Scientist: The target is an MPN domain-containing protein from unclassified Chloroflexota: MLKIPANIYAEMLAHLGQDYPDEGCGLLGGREGIVSRHFPTTNVEPVDKYIRYLIDPKEQLAAEEALDEEDLELVAIYHSHTHTPAYPSPTDVRTAYYPDSFYVLVSLTDPANPVIHAYKIHKADPWGATGEITEEDLVIE

The starting design is a 63-residue minibinder: QEKKKKKREKRIKRLLIIFHQQLQPLFYLLKSPGDGDSNKKEIKKILYDVIEWFRLILEELDR

Co-folded model of the target and the binder:
Amino acid sequence: MLKIPANIYAEMLAHLGQDYPDEGCGLLGGREGIVSRHFPTTNVEPVDKYIRYLIDPKEQLAAEEALDEEDLELVAIYHSHTHTPAYPSPTDVRTAYYPDSFYVLVSLTDPANPVIHAYKIHKADPWGATGEITEEDLVIE
Amino acid sequence: QEKKKKKREKRIKRLLIIFHQQLQPLFYLLKSPGDGDSNKKEIKKILYDVIEWFRLILEELDR
């Protein structure tokens, strides 16, 4: 189960909305599925940010190092879909390298009514394109 | 000693994951319609960034 504080969820929506209609992305830190840190990140996808995202490598490294210093974990990686449902694409599965983290999808297909879901992605081949997607319970409070 | 080794391994794994993530756009740059010279420039930029990430991994191994 993933727990996101309401104020952090509001920050996520604001950040994702600034990138709309491009995909936005960020990182959530905490412990035992409880989010306590938010790192909004820059989408640096060089070809088409409208349908793909790539978290800025320097921002990701800095966030993960900050979490280490605070003895926190990378609880979730989030991004938005602006034309498709809140469900991992084949590309999202291929690039899922954190089996212990939640992958959070926010669909902004209707920007006035965001849809958010959380998943775990497990791959037998960590570099492969196929994996098992499991929807996980999510609480925003 | 054991904590130091575990921290180094964690940092190397992190650098390898982030390094691998930087390679993802190469596929799309090779397949995308568009200016071939512009894609070549972006491919080179990715490769230079990747070289820098290799240097970071090597430095961590030497610690």

How does it sit?

Colleague: Its first helix makes most of the contacts, running from the target's Glu64 and Asp68, past Leu61 and Tyr97, to the loop around Pro46. The second helix touches Pro46, Pro57 and Leu61. All structures and binding effects here come from assessing computer-modelled interfaces, not from measurement.

Scientist: Take I18H with Q21F. The binder's Ile18 packs against the target's Pro57, Gln60 and Leu61, while Gln21 hydrogen-bonds to Gln60 and rests on Tyr97. Does this variant show enhanced predicted affinity?

Colleague: No, greatly diminished. The binder has no reliable modelled placement, so neither new contacts nor either change's share can be judged.

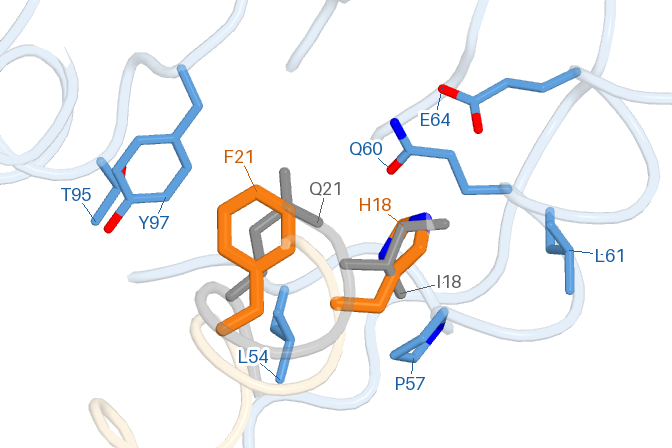
I18H and Q21F near the target's Pro57, Gln60, Leu61 and Tyr97, with old side chains gray, new ones orange and target residues blue. Each close-up shows one of several predicted models, with close polar atoms joined by dashes; the text follows the consensus of the predictions, so the two can differ.

Scientist: The binder's Pro25 lies against the target's Pro46 and Leu54. Does P25K leave predicted binding intact?

Colleague: No, it severely impairs it, and the placement is again uncertain. A long, charged lysine may not fit there.

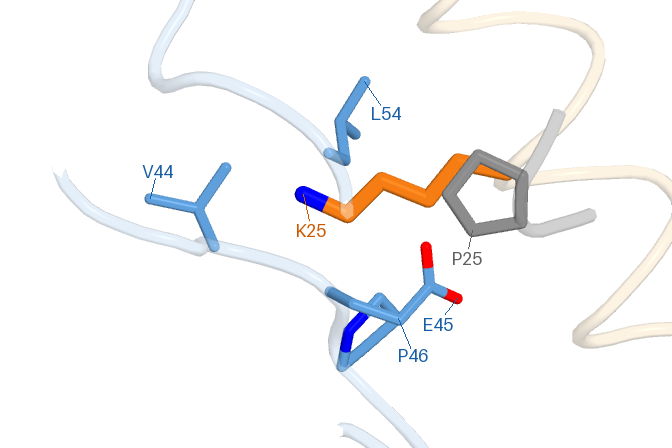
P25K with the target's Glu45, Pro46 and Leu54.

Scientist: The binder's Gln24 touches the target's Thr95 and hydrogen-bonds to Tyr97. Should Q24D be considered a gain-of-binding variant?

Colleague: Yes, it gains predicted binding and becomes the parent sequence, on which further changes are made. Asp24 keeps Thr95 and forms salt bridges with the target's Arg52 and Arg94, so complementary charge probably helps. The binder's Tyr28 also shifts its hydrogen bond from Thr91 to Asp48.

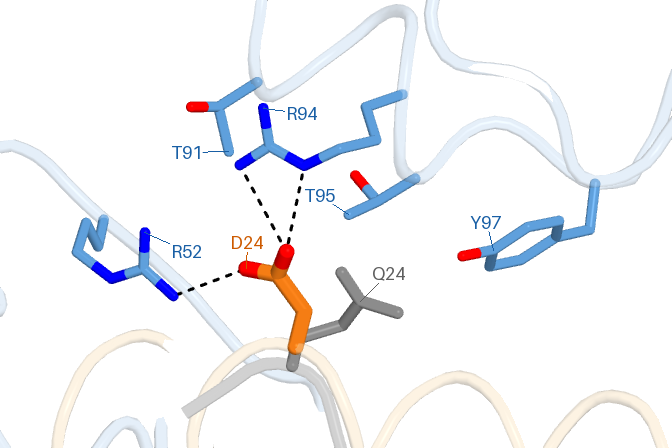
Q24D with the target's Arg52, Arg94, Thr95 and Tyr97.

Scientist: The binder's Pro25 now touches the target's Glu45 as well as Pro46 and Leu54. Does P25S enhance predicted affinity over the parent sequence?

Colleague: Yes, and it is carried forward. Ser25 hydrogen-bonds to Glu45, and the binder's Ile17 picks up the target's Trp127. Serine is small, unlike lysine, and restores the backbone NH that proline lacks, which may steady the helix.

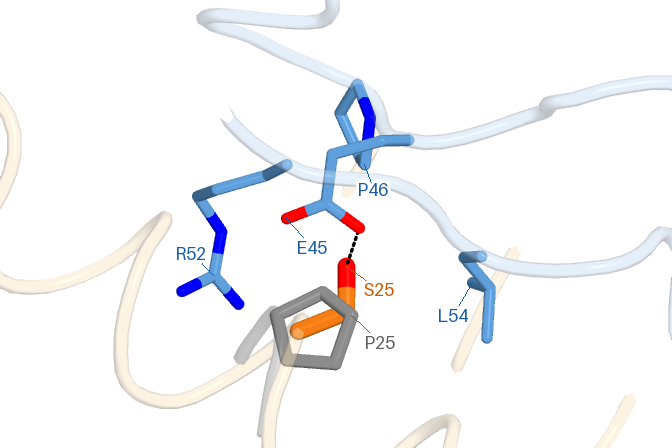
P25S with the target's Glu45, Pro46 and Leu54.

Scientist: The binder's Arg14 packs against the target's Leu61 and Glu64 and forms salt bridges with Glu64 and Asp68. Gln22 touches Pro57. Do R14L and Q22M together leave binding intact?

Colleague: Yes, essentially untouched in the prediction, so the parent sequence stays. Leu14 keeps the packing without the salt bridges, and Met22 still meets Pro57. Those bridges may be dispensable, or the changes may offset each other.

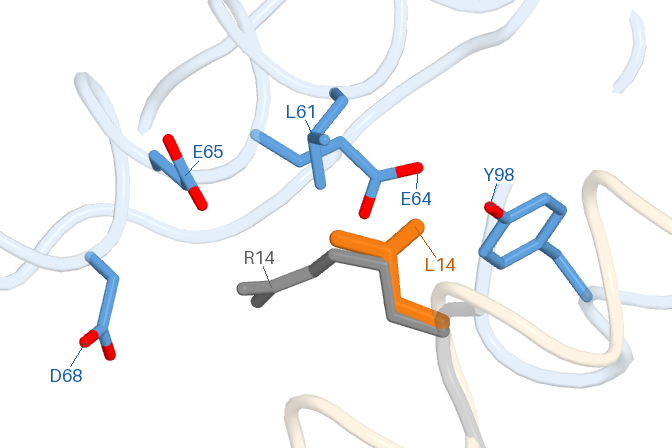
R14L with the target's Leu61, Glu64 and Asp68.

Scientist: The binder's Ile17 sits against the target's Tyr97, Tyr98 and Trp127. Is I17M predicted to gain binding?

Colleague: No, it loses binding. Met17 keeps both tyrosines but lets go of Trp127. A compact, branched side chain may suit this aromatic cluster better than a flexible one.

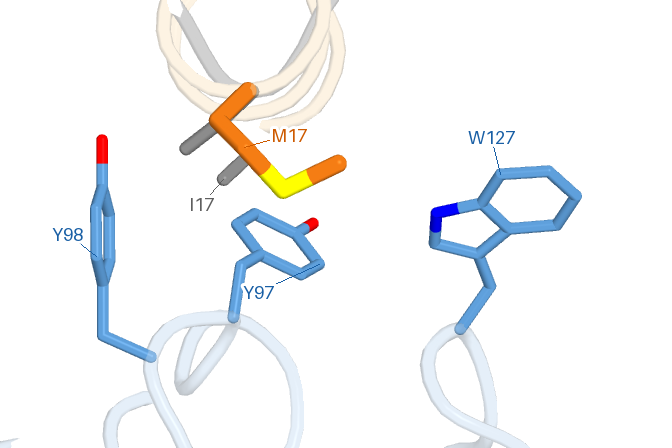
I17M with the target's Tyr97, Tyr98 and Trp127.

Scientist: The binder's Tyr28 lies against the target's Val47, Asp48 and Arg52, hydrogen-bonding to Asp48. Does Y28E show enhanced affinity?

Colleague: No, predicted affinity is diminished. Glu28 forms a salt bridge with the target's Arg94 but gives up the ring's contacts. Apparently the charge pair cannot replace that packing.

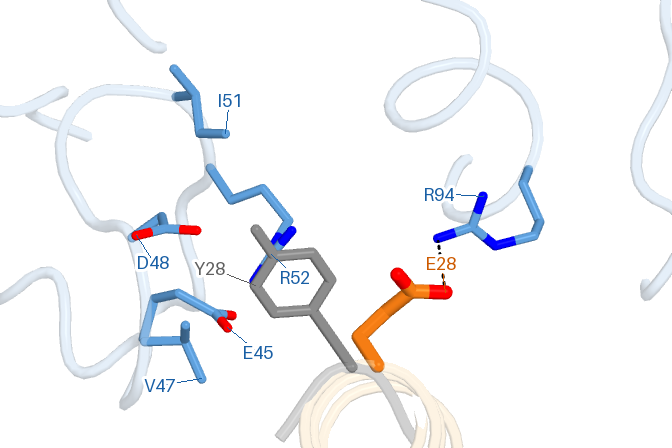
Y28E with the target's Val47, Asp48, Arg52 and Arg94.

Scientist: Does I18H alone leave binding intact? The binder's Ile18 still contacts the target's Pro57, Gln60 and Leu61.

Colleague: No, it impairs predicted binding. His18 loses Leu61, as does the binder's Arg14, and Gln21 loses its hydrogen bond to Gln60. A flat, polar ring seems a poor match for this largely hydrophobic patch. It may have contributed to the earlier double variant's drop, though the parent sequence differed.

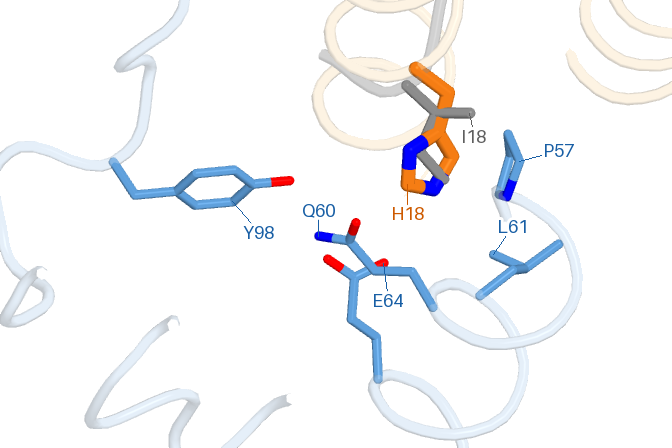
I18H with the target's Pro57, Gln60 and Leu61.

Scientist: The binder's Leu15 packs against the target's Leu61, and Tyr28 against Val47, Asp48 and Arg52. Should L15H with Y28W count as a gain of binding?

Colleague: No, the pair loses predicted binding. His15 only grazes Leu61. Trp28 keeps Arg52 and a hydrogen bond to Asp48 but misses Val47. Either loss of hydrophobic contact could be responsible.

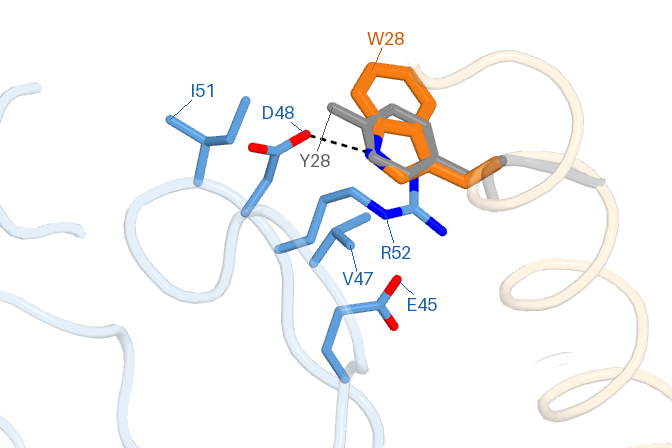
Y28W with the target's Val47, Asp48 and Arg52.

Scientist: The binder's Asp24 pairs with the target's Arg52 and Arg94 and touches Thr95. Does D24A enhance predicted affinity?

Colleague: No, it diminishes it. Ala24 has no salt bridges and scarcely reaches Arg52 or Thr95. Since aspartate also outperforms glutamine, negative charge looks useful here.

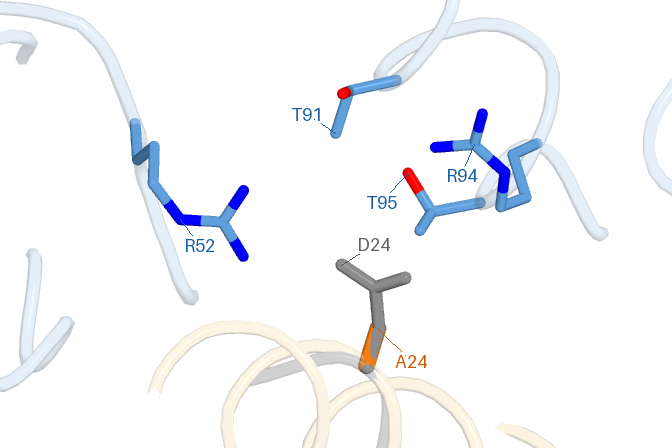
D24A with the target's Arg52, Arg94 and Thr95.

Scientist: The binder's Leu29 rests on the target's Val47. Does L29K leave binding intact?

Colleague: No, binding is predicted to suffer. Lys29 still reaches Val47, but the binder's Glu42 loses the target's Pro46. A charged group may sit poorly against this nonpolar stretch of loop.

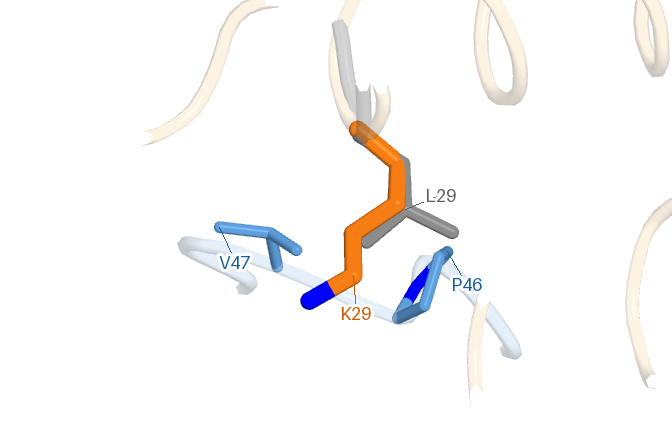
L29K with the target's Pro46 and Val47.

Scientist: The binder's His20 packs against the target's Tyr97 and Trp127. Is H20R a gain-of-binding variant?

Colleague: No, it is predicted to be neutral and is not kept. Arg20 retains that packing and hydrogen-bonds to Tyr97 and the Trp127 backbone. Meanwhile, the binder's Asp24 trades its salt bridges for a hydrogen bond to Tyr97, so gains and losses may cancel.

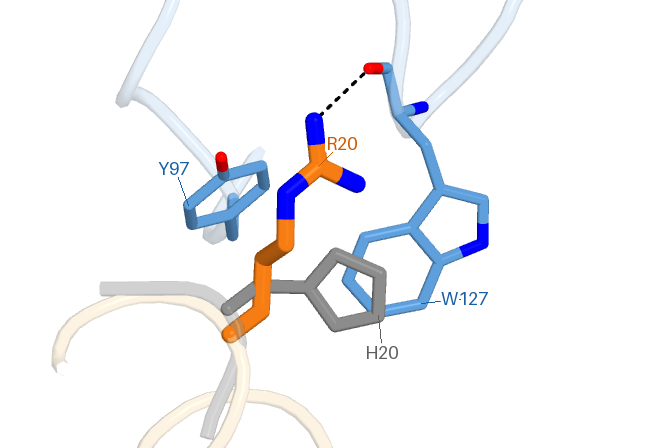
H20R with the target's Tyr97 and Trp127.

Scientist: On the binder's second helix, Leu56 just brushes the target's Leu61. Does L56Q show enhanced affinity?

Colleague: No, computed affinity is diminished. Gln56 makes no lasting target contact, but so small a loss hardly explains the result. The leucine may help hold the binder's helices together.

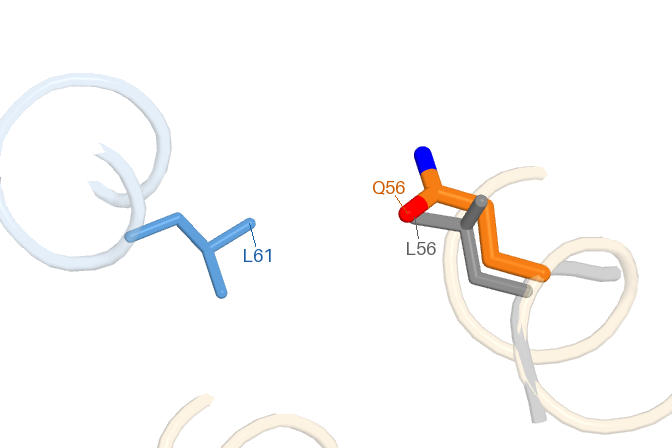
L56Q with the target's Leu61.

Scientist: The binder's Leu15 contacts the target's Leu61, and Trp53 contacts Pro57. Does L15Y with W53M leave binding intact?

Colleague: Yes, and it improves predicted binding, so this becomes the parent sequence. Tyr15 and Met53 both pack against Leu61. The binder's Asp49 now meets Pro57, while Gln22 moves from Pro57 to Leu54. A better fit around Leu61 is plausible, but neither change can be credited alone.

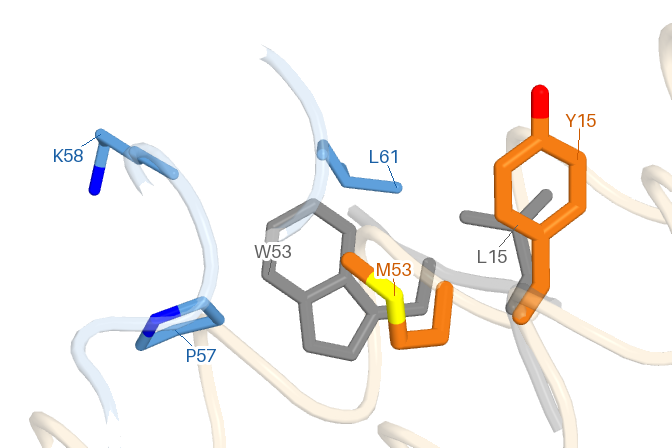
W53M and L15Y with the target's Pro57, Lys58 and Leu61.

Scientist: The binder's Ile17 touches the target's Tyr97, Tyr98 and Trp127, and Ser25 hydrogen-bonds to Glu45. Should I17V with S25A be considered a gain?

Colleague: No, predicted binding is neutral, and the parent sequence stands. Val17 keeps the whole aromatic cluster, consistent with a preference for branching. Ala25 loses the hydrogen bond and only skims its neighbors.

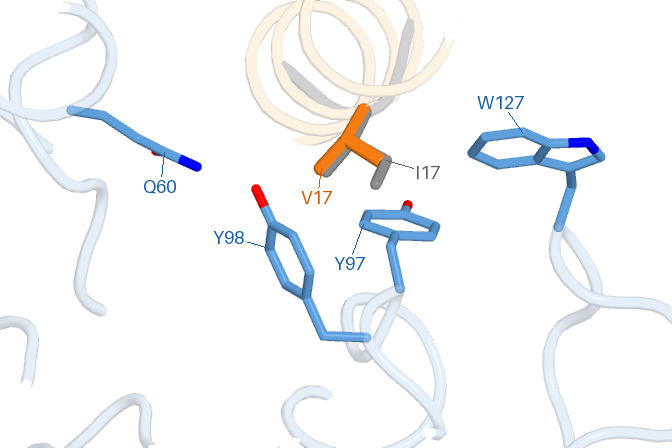
I17V with the target's Tyr97, Tyr98 and Trp127.

Scientist: Back to the binder's His20, against the target's Tyr97 and Trp127. Does H20F enhance predicted affinity?

Colleague: No, it is comparable, so histidine stays. Phe20 packs against the same rings. Histidine, arginine and phenylalanine all offer a flat surface, which may be what this spot needs.

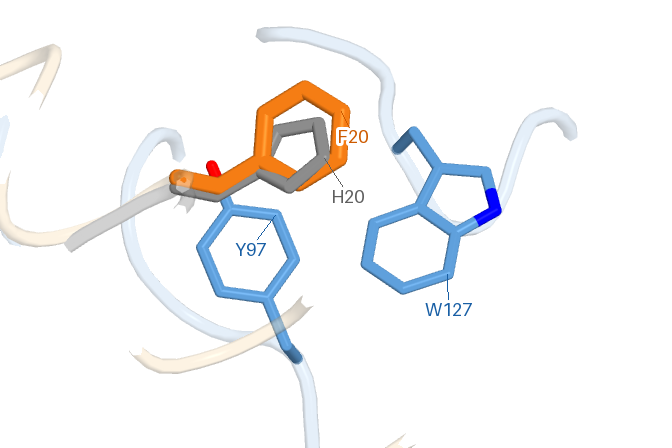
H20F with the target's Tyr97 and Trp127.

Scientist: The binder's Ile46 lightly touches the target's Pro46. Does I46L leave binding intact?

Colleague: Yes, the prediction is essentially unchanged, and isoleucine stays. Leu46 only brushes the target's Pro46 and Leu54, as might be expected of a conservative change at the interface's edge.

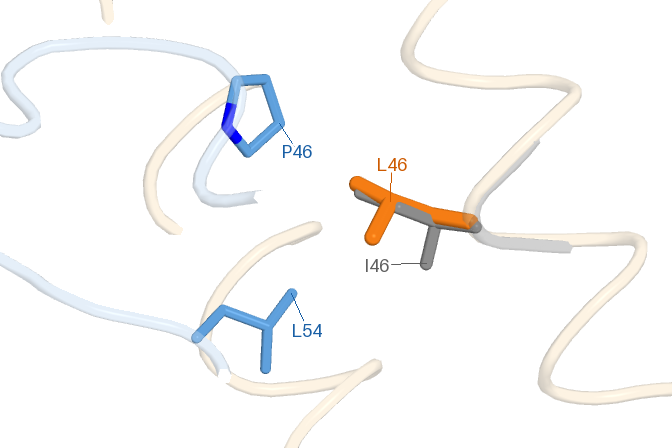
I46L with the target's Pro46 and Leu54.

Scientist: The binder's Leu16 grazes the target's Trp127, and Glu42 packs against Pro46. Does L16F with E42Q gain binding?

Colleague: No, it is predicted to be neutral and is set aside. Phe16 packs against Trp127, and Gln42 adds a hydrogen bond to the Pro46 backbone, while the binder's Gln22 loses Leu54. Added contacts need not bring a net benefit.

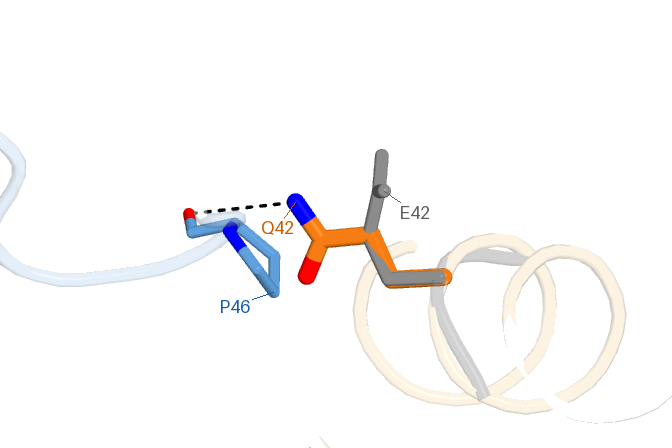
E42Q with the target's Pro46.

Scientist: The binder's Ser25 hydrogen-bonds to the target's Glu45. Does S25A alone show enhanced affinity?

Colleague: No, predicted affinity is comparable, and serine stays. Ala25 packs against the target's Leu54 instead. The hydrogen bond thus looks replaceable, and serine's earlier benefit may come mainly from having a small residue other than proline.

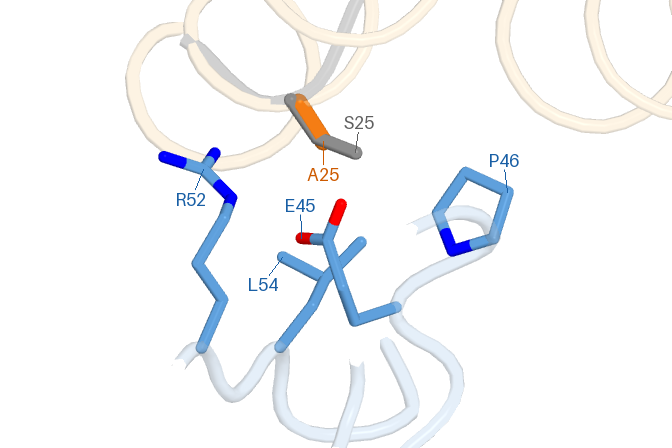
S25A with the target's Glu45, Pro46 and Leu54.

Scientist: Which design is best overall?

Colleague: The one carrying Q24D, P25S, L15Y and W53M. It is predicted to bind far better than the start, with a confidently modelled interface. Its sequence is: QEKKKKKREKRIKRYLIIFHQQLDSLFYLLKSPGDGDSNKKEIKKILYDVIEMFRLILEELDR

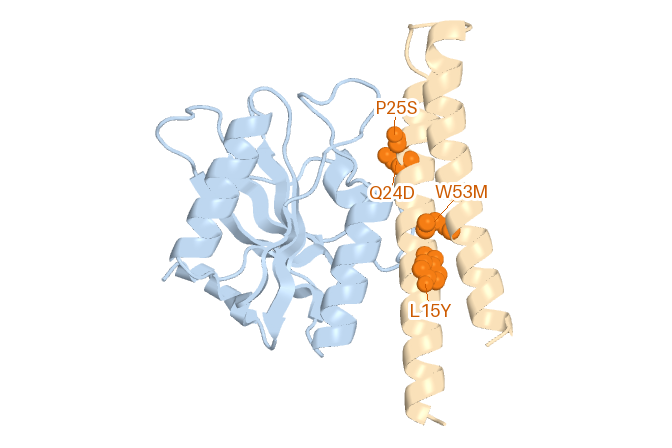
The final complex, with the target pale blue, the binder pale orange and side chains that differ from the start as orange spheres.

Scientist: What does this target want from a binder?

Colleague: The predictions favor hydrophobic packing around the target's Pro57 and Leu61, from the binder's Ile18 and the Tyr15 and Met53 pair. They favor a branched residue at binder position 17 and a flat one at 20 against the target's aromatic cluster. Further along, they favor aspartate at 24 facing the target's Arg52 and Arg94, serine or alanine at 25, and tyrosine at 28 against Val47, Asp48 and Arg52.

In the binder, they argue against methionine at 17, histidine at 18, alanine at 24, proline or lysine at 25, and glutamate at 28. They also favor keeping leucine at 29 and 56, where polar replacements weaken predicted binding.